# Nanobody Variants Against the Ribonuclease P Protein

The target is the protein component of ribonuclease P from Actinomycetota.

Target sequence: MLARGNRMRNSQDFRQTIRSGKRSARPTLVAHVVPGGSGYTSVGFVVSKAVGPAVVRNRVKRRLRHLMRDRIERLPPGSRLVIRALPESARHSASSLCRDLDGALAKCGVL

Starting nanobody, numbered sequentially along the chain: DVQLVESGGGLVQPGGSLRLSCAASGFTISSYYMGWFRQAPGKEREFIGAIRPGSDWPYYAVSEKGRFTISRDNSKNTLYLQMNSLRPEDTAVYYCAAYRPGRGYGQGERYPYWGQGTLVTVSS

Co-folded model of the target and the binder:
């Protein structure tokens, strides 16, 4: 489970990360990454209704949280990330999400 | 044991340049994230940029507009910050910091090792 200190909560942080971060789009997700900073690395998730009903959105969000928990300490300290699930995330396996996430983070220069 | 000592701060006029040094002892800086931060009076500490372990390529805060350059000399175990085109808003105490990935630090810290800082004042 992604620790509480690593969860992005502030709407301003979401907006700033999306606006200013390096962006990488993959078939199942888009990553926005601001590498490095003085605080804890924080990760926000955006899973809109376009992904599906609530049970599907919760499943996708839970999968992304687990994948990011495993990567937190490998990222530059103090990074801010927003991971947006695309509709394709509902139809793909956990391994497909994993490959897309790693590809997006590598393209943004943080893995 | 682990020490970081910044130097090179001082008073400069607007438009001037300054190079800060961060001498490290007790560890090999190429194995650590080595970063520069600053804190202006009454403001929160601000990330400037860092070099990740195993790389020669720095990365910078998204707000950074290319006036500052970070470099590392592994033979001298020293991190540098070259600051050009300095402005009064760059007045701050500048800190270097070190973080070793995979050590699992507590919630109250991200970079566990900090220098004492060096003051940079940009004023006419």
């Amino acid at each position: 489970m992604l620790a509480r200190g690593n969860r992005m909560r502030n709407s301003q942080d979401f907006r700033q990360t999306i606006r200013s971060g390096k962006r990488s789009a993959r078939p199942t997700l888009v990553a926005h990454v601001v590498p490095g900073g003085s605080g804890y690395t924080s990760v926000g998730f955006v899973v809109s209704k376009a992904v599906g009903p609530a049970v599907v959105r919760n499943r996708v969000k839970r999968r992304l949280r687990h994948l990011m928990r495993d990567r937190i300490e490998r990222l530059p300290p103090g990074s801010r990330l927003v991971i947006r699930a695309l509709p394709e995330s509902a139809r793909h396996s956990a391994s497909s999400l994993c490959r897309d996430l790693d590809g997006a983070l590598a393209k943004c220069g943080v893995l | 044991d682990v020490q970081l000592v910044e130097s090179g701060g001082g008073l400069v006029q607007p438009g001037g340049s300054l190079r800060l040094s961060c001498a490290a002892s007790g560890f090999t800086i190429s194995s650590y994230y080595m970063g520069w931060f600053r804190q202006a009076p009454g403001k929160e500490r601000e990330f400037i940029g860092a070099i990740r372990p195993g790389s020669d390529w720095p990365y910078y805060a998204v707000s950074e507009k290319g006036r500052f350059t970070i470099s590392r000399d592994n033979s001298k175990n020293t991190l540098y910050l070259q600051m050009n085109s300095l402005r009064p808003e760059d007045t701050a105490v500048y800190y270097c910091a070190a973080y070793r990935p995979g050590r699992g630090y507590g919630q109250g810290e991200r970079y566990p090792y900090w220098g004492q800082g060096t003051l940079v004042t940009v004023s006419s």

All structures, and the effect of every swap, are inferred from computational predictions rather than measured.

## The loops facing target Pro77 and Gly109

Incorporating aspartate in place of Tyr111, in the binder's CDR3, is predicted to reduce affinity. The tyrosine rests against target Pro77, whereas the variant cannot be placed reliably. A small, charged side chain is probably a poor partner for the nonpolar proline ring.

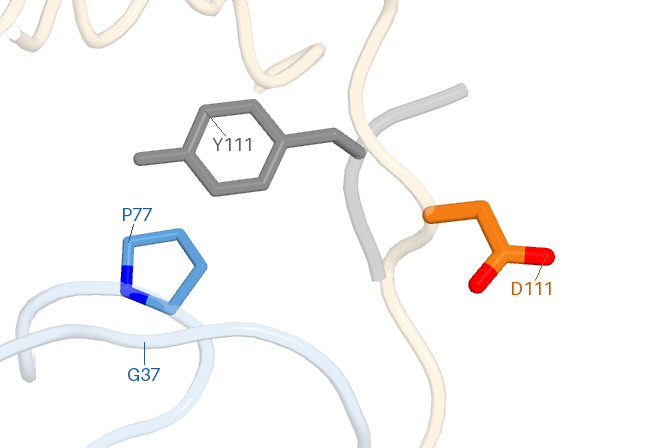
Aspartate (orange) in place of binder Tyr111 (gray), with target Gly37 and Pro77 (blue). The close-ups each come from a single predicted structure, whose polar contacts are dashed; the discussion ignores those that don't recur across predictions.

With tryptophan in place of Tyr111, modelled binding is about as strong as in the baseline. The indole keeps the Pro77 contact and adds a hydrogen bond to the backbone of target Gly37, without evident benefit, so tyrosine stays.

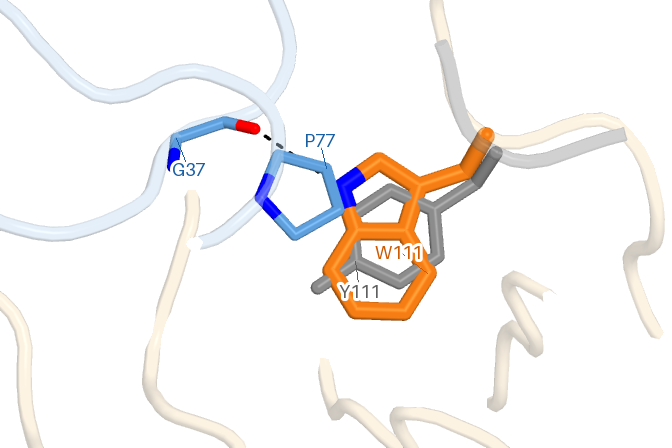
Tryptophan in place of binder Tyr111, with target Gly37 and Pro77.

Phenylalanine in place of Arg52, in CDR2, seems not to matter for predicted binding. A hydrogen bond to the backbone of target Gly109 gives way to packing against Lys22, Pro35 and Cys108. The binder shifts, gaining contacts through Trp57, Tyr59 and Tyr99 while losing some through Tyr33 and Phe37. These changes may cancel, and the baseline stands.

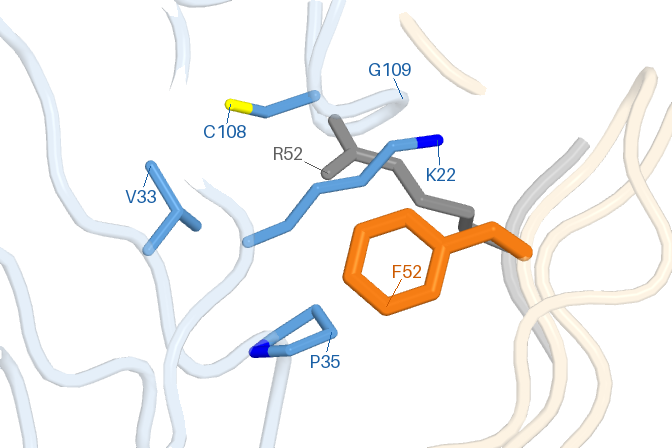
Phenylalanine in place of binder Arg52, with the old binder laid onto the new pose near target Lys22, Pro35, Cys108 and Gly109.

Introducing valine in place of Tyr33 and phenylalanine in place of Gly106 is expected to reduce affinity sharply. In the baseline, Tyr33 of CDR1 covers target Pro76 and Pro77, while Gly106 has no stable partner. The variant finds no dependable pose. Loss of the tyrosine ring is a plausible cause, but this step cannot separate the swaps.

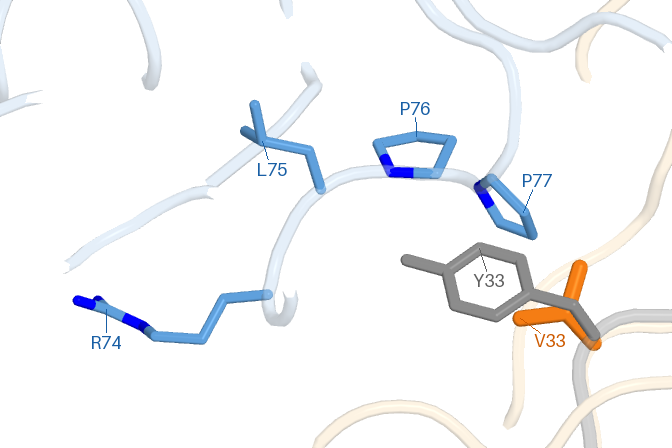
Valine in place of binder Tyr33, superposed on the earlier pose beside target Arg74 to Pro77.

In the variant with glutamate in place of Arg110, computed binding is weaker than in the baseline. The arginine lies against target Gly39 and Tyr40; with glutamate, the binder's placement becomes uncertain. The shorter, negatively charged chain may cover this loop poorly.

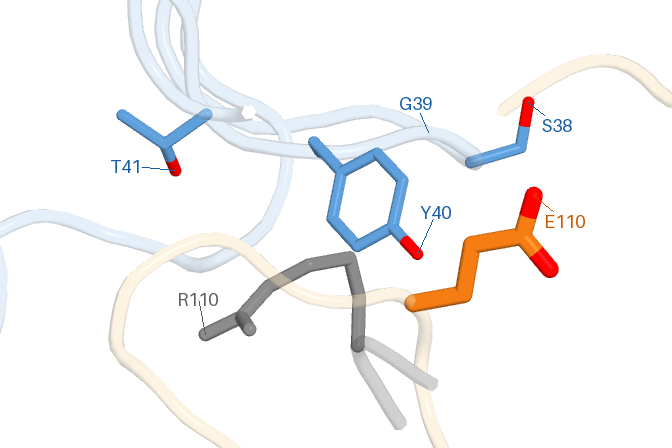
Glutamate in place of binder Arg110, with target Ser38 to Thr41.

Leucine in place of Tyr33 appears to hurt predicted binding. The packing against target Pro76 and Pro77 gives way to an ill-defined complex. Hydrophobicity alone seems insufficient here, perhaps because prolines stack particularly well on a flat aromatic face.

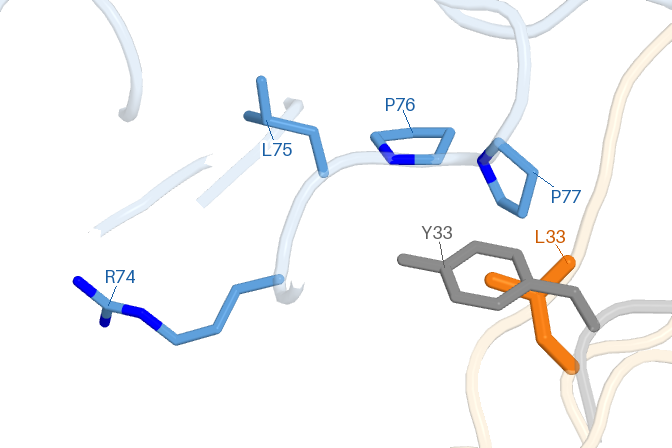
Leucine in place of binder Tyr33, with target Arg74 to Pro77.

Incorporating lysine in place of Arg52 is not expected to alter affinity. The lysine loses the hydrogen bond to target Gly109 and only grazes Val110 and Leu111. Binder Tyr99 gains a hydrogen bond to the backbone of target Glu73, which may compensate. The starting design remains the baseline.

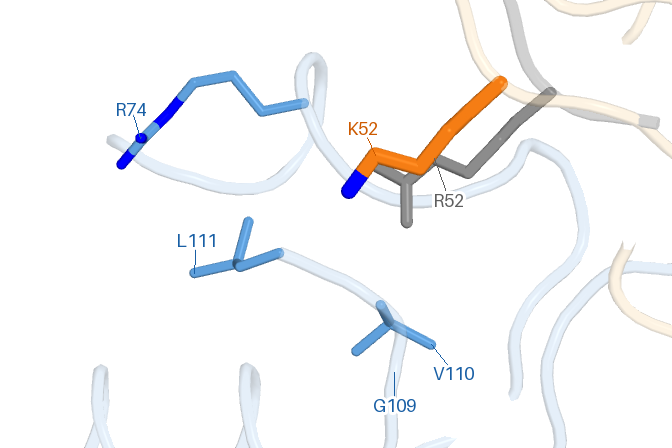
Lysine in place of binder Arg52, with target Arg74 and Gly109 to Leu111.

With methionine in place of Tyr111, the modelled association is weaker than in the baseline. The tyrosine's contact with target Pro77 is replaced by no trustworthy arrangement. Together with the aspartate and tryptophan variants, this suggests that the position needs an aromatic ring.

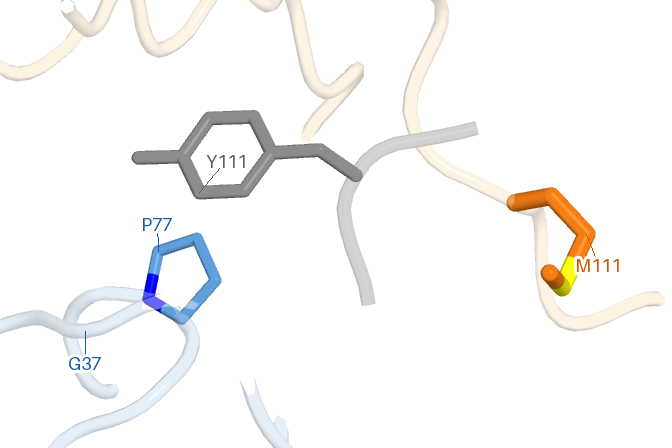
Methionine in place of binder Tyr111, superposed on the earlier pose beside target Gly37 and Pro77.

Tryptophan in place of Tyr33 seems to help predicted binding, and the variant becomes the baseline. The larger ring keeps target Pro76 and Pro77 and also reaches Leu75. Binder Arg52 moves its hydrogen bonding from the backbone of target Gly109 to that of Arg74 and Val110, while binder Tyr59 trades target Pro35 for Gly109. Broader aromatic coverage of the proline loop probably underlies the gain.

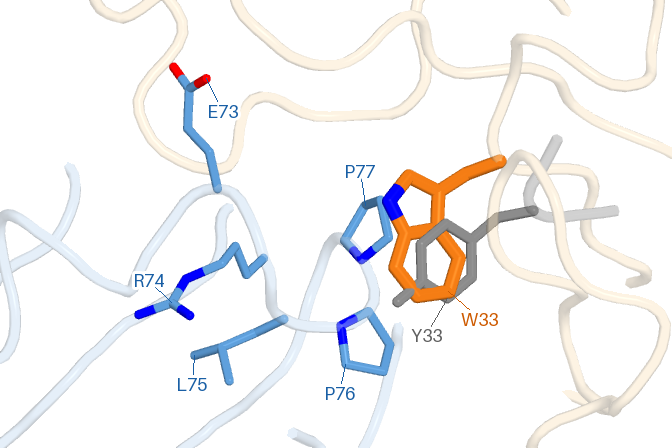
Tryptophan in place of binder Tyr33, with target Glu73 to Pro77.

On this baseline, incorporating tryptophan in place of Tyr111 is predicted to boost affinity, and the swap is kept. The residue still lies against target Pro77 and adds hydrogen bonds to the backbones of Gly37 and Pro77. The same swap is neutral alongside Tyr33, where the Pro77 hydrogen bond is absent, so Trp33 may seat the binder in a way that lets it form.

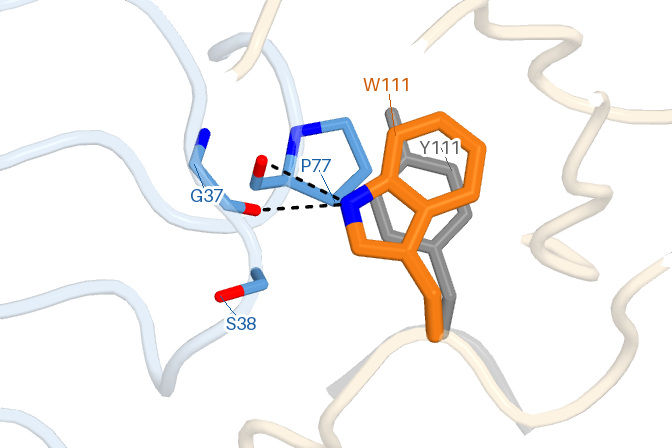
Tryptophan in place of binder Tyr111, with target Gly37, Ser38 and Pro77.

In the variant with leucine in place of Trp33, computed binding is far weaker than in the baseline. The indole spans target Leu75 to Pro77, and without it no convincing pose emerges. Trp111 apparently cannot make up for an aliphatic residue at position 33.

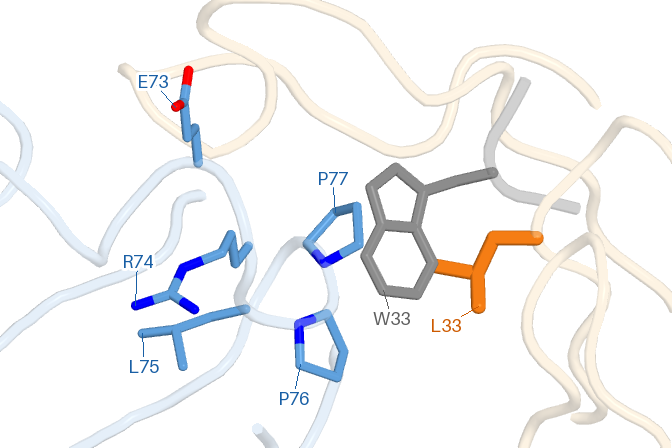
Leucine in place of binder Trp33, with target Glu73 to Pro77.

## The CDR3 edge near target Glu73 and Asn6

Arginine in place of Tyr105 seems to make no difference to predicted binding and is not retained. Either residue merely brushes target Glu73, so the opposite charges apparently form no stable salt bridge.

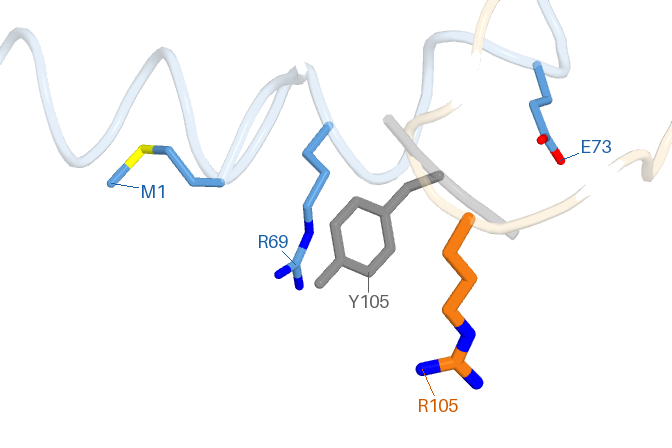
Arginine in place of binder Tyr105, with target Met1, Arg69 and Glu73.

Introducing arginine in place of Gly106 is expected to leave affinity unchanged. The glycine has only glancing contact with target Ala3 and Asn6, and the arginine finds no lasting partner. Little seems to be lost or gained, and glycine stays.

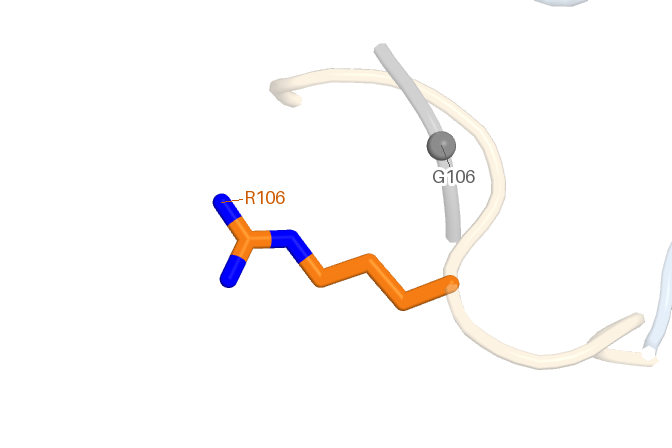
Arginine in place of binder Gly106, with the old binder laid onto the new pose and no target residue near enough to draw.

With asparagine in place of Gln107, modelled binding roughly matches the baseline, which stands. Both amides only skim target Asn6, which probably explains why shortening the side chain matters so little.

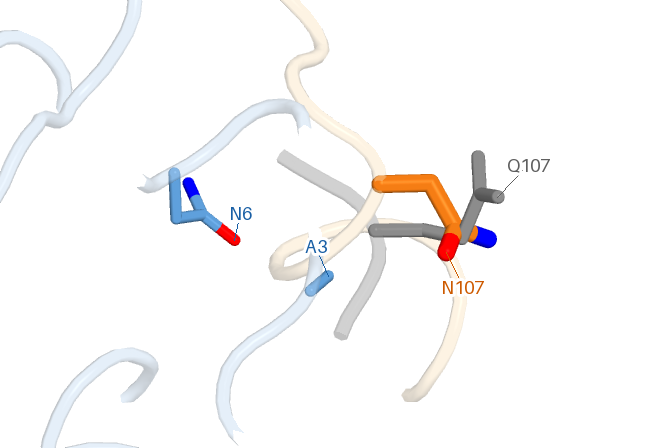
Asparagine in place of binder Gln107, with target Ala3 and Asn6.

## CDR2 and the target's C-terminus

Lysine in place of Trp57, together with serine in place of Tyr59, appears to help predicted binding, and both enter the baseline. Position 57 has no persistent contact before or after. At position 59, packing against target Pro76, Gly109 and Val110 gives way to a hydrogen bond with the Gly109 backbone, while binder Val62 loses target Pro35. A small hydroxyl side chain may suit this stretch of backbone, but neither swap can be credited alone.

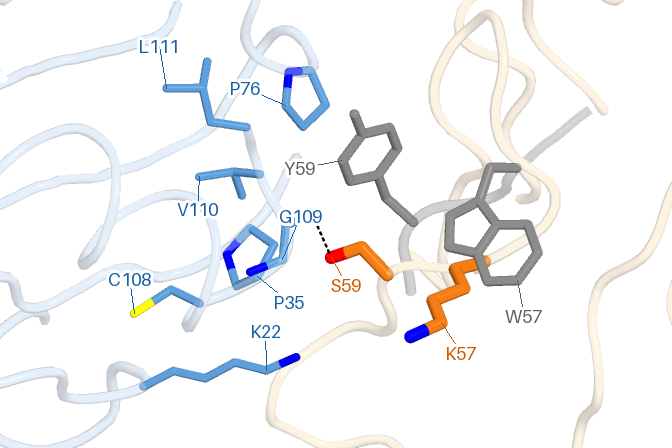
Lysine and serine in place of binder Trp57 and Tyr59, respectively, with target Lys22, Pro35, Pro76 and Cys108 to Leu111.

## CDR3 between target Tyr40 and Glu73

Incorporating tyrosine in place of Arg110 is not predicted to alter affinity, so arginine stays. Packing against target Gly39 and Tyr40 dwindles to light contact with Ser38 and Gly39. A new hydrogen bond from binder Tyr99 to target Glu73 may offset the loss.

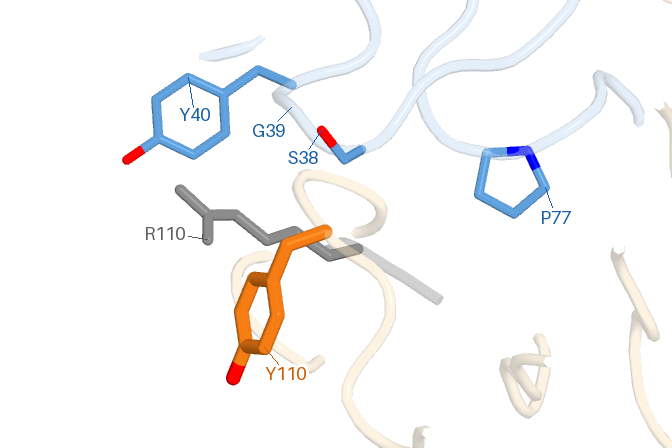
Tyrosine in place of binder Arg110, with target Ser38 to Tyr40 and Pro77.

In the variant with arginine in place of Tyr105, computed binding is now stronger than in the baseline, and the swap is carried forward. The tyrosine has no consistent contact here, whereas the backbones of Arg105 and Gly106 form hydrogen bonds with target Glu73. Binder Trp33 also reaches target Arg74, and binder Val62 meets target Gly21. Because the new bonds use the binder's main chain, the gain probably reflects loop placement more than charge pairing. The earlier neutral result suggests that it depends on the altered CDR2.

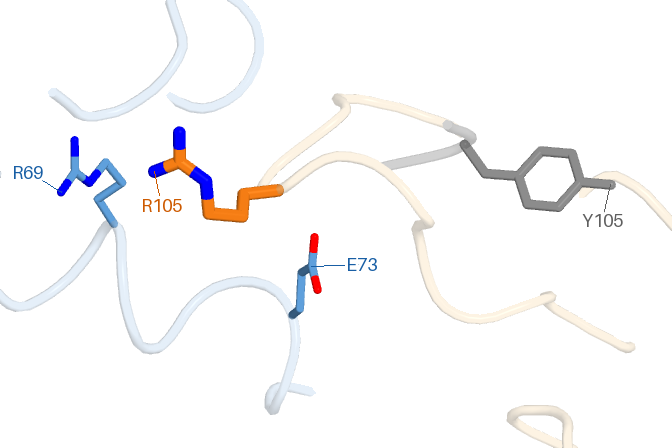
Arginine in place of binder Tyr105, with the old binder laid onto the new pose near target Arg69 and Glu73.

Tryptophan in place of Glu109 seems to hurt predicted binding and is set aside. The glutamate scarcely reaches target Tyr40, while the indole presses against Asn6, Ile72 and Glu73. However, binder Gly106 loses its hydrogen bond to target Glu73, and binder Trp33 loses target Arg74. The bulky ring may displace interactions worth more than those it adds.

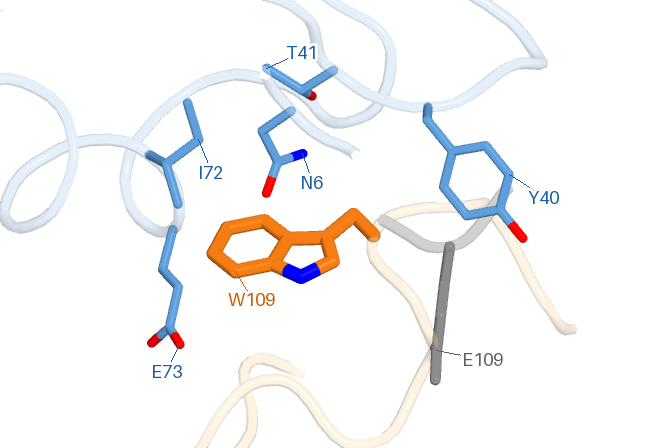
Tryptophan in place of binder Glu109, with target Asn6, Tyr40, Ile72 and Glu73.

## The interface as a whole

The best design carries Trp33, Lys57, Ser59, Arg105 and Trp111. Its interface is modelled with confidence, and it is predicted to bind far better than the start.

Final sequence: DVQLVESGGGLVQPGGSLRLSCAASGFTISSYWMGWFRQAPGKEREFIGAIRPGSDKPSYAVSEKGRFTISRDNSKNTLYLQMNSLRPEDTAVYYCAAYRPGRGRGQGERWPYWGQGTLVTVSS

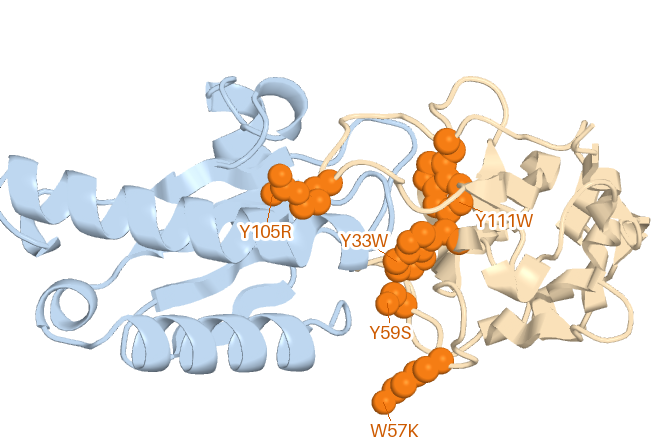
The final complex, with the target pale blue, the binder pale orange and side chains that differ from the start as orange spheres.

Above all, the predictions favor aromatic faces against the target loop containing Pro76 and Pro77, ideally tryptophan at both binder positions 33 and 111, with Tyr99 alongside. Framework Phe37 and Phe47, together with Arg110, cover the target loop from Pro35 to Tyr40. Around this core, they favor hydrogen bonds involving backbone: binder Arg52 to target Arg74 and Val110, binder Ser59 (tested only with Lys57) to target Gly109, and the main chain of binder Arg105 and Gly106 to target Glu73.

Binder positions 52, 106 and 107 tolerate the single swaps tried, although a swap that is neutral on one baseline can matter on another. The predictions disfavor non-aromatic residues at binder positions 33 and 111, glutamate at 110, and a bulky ring at 109.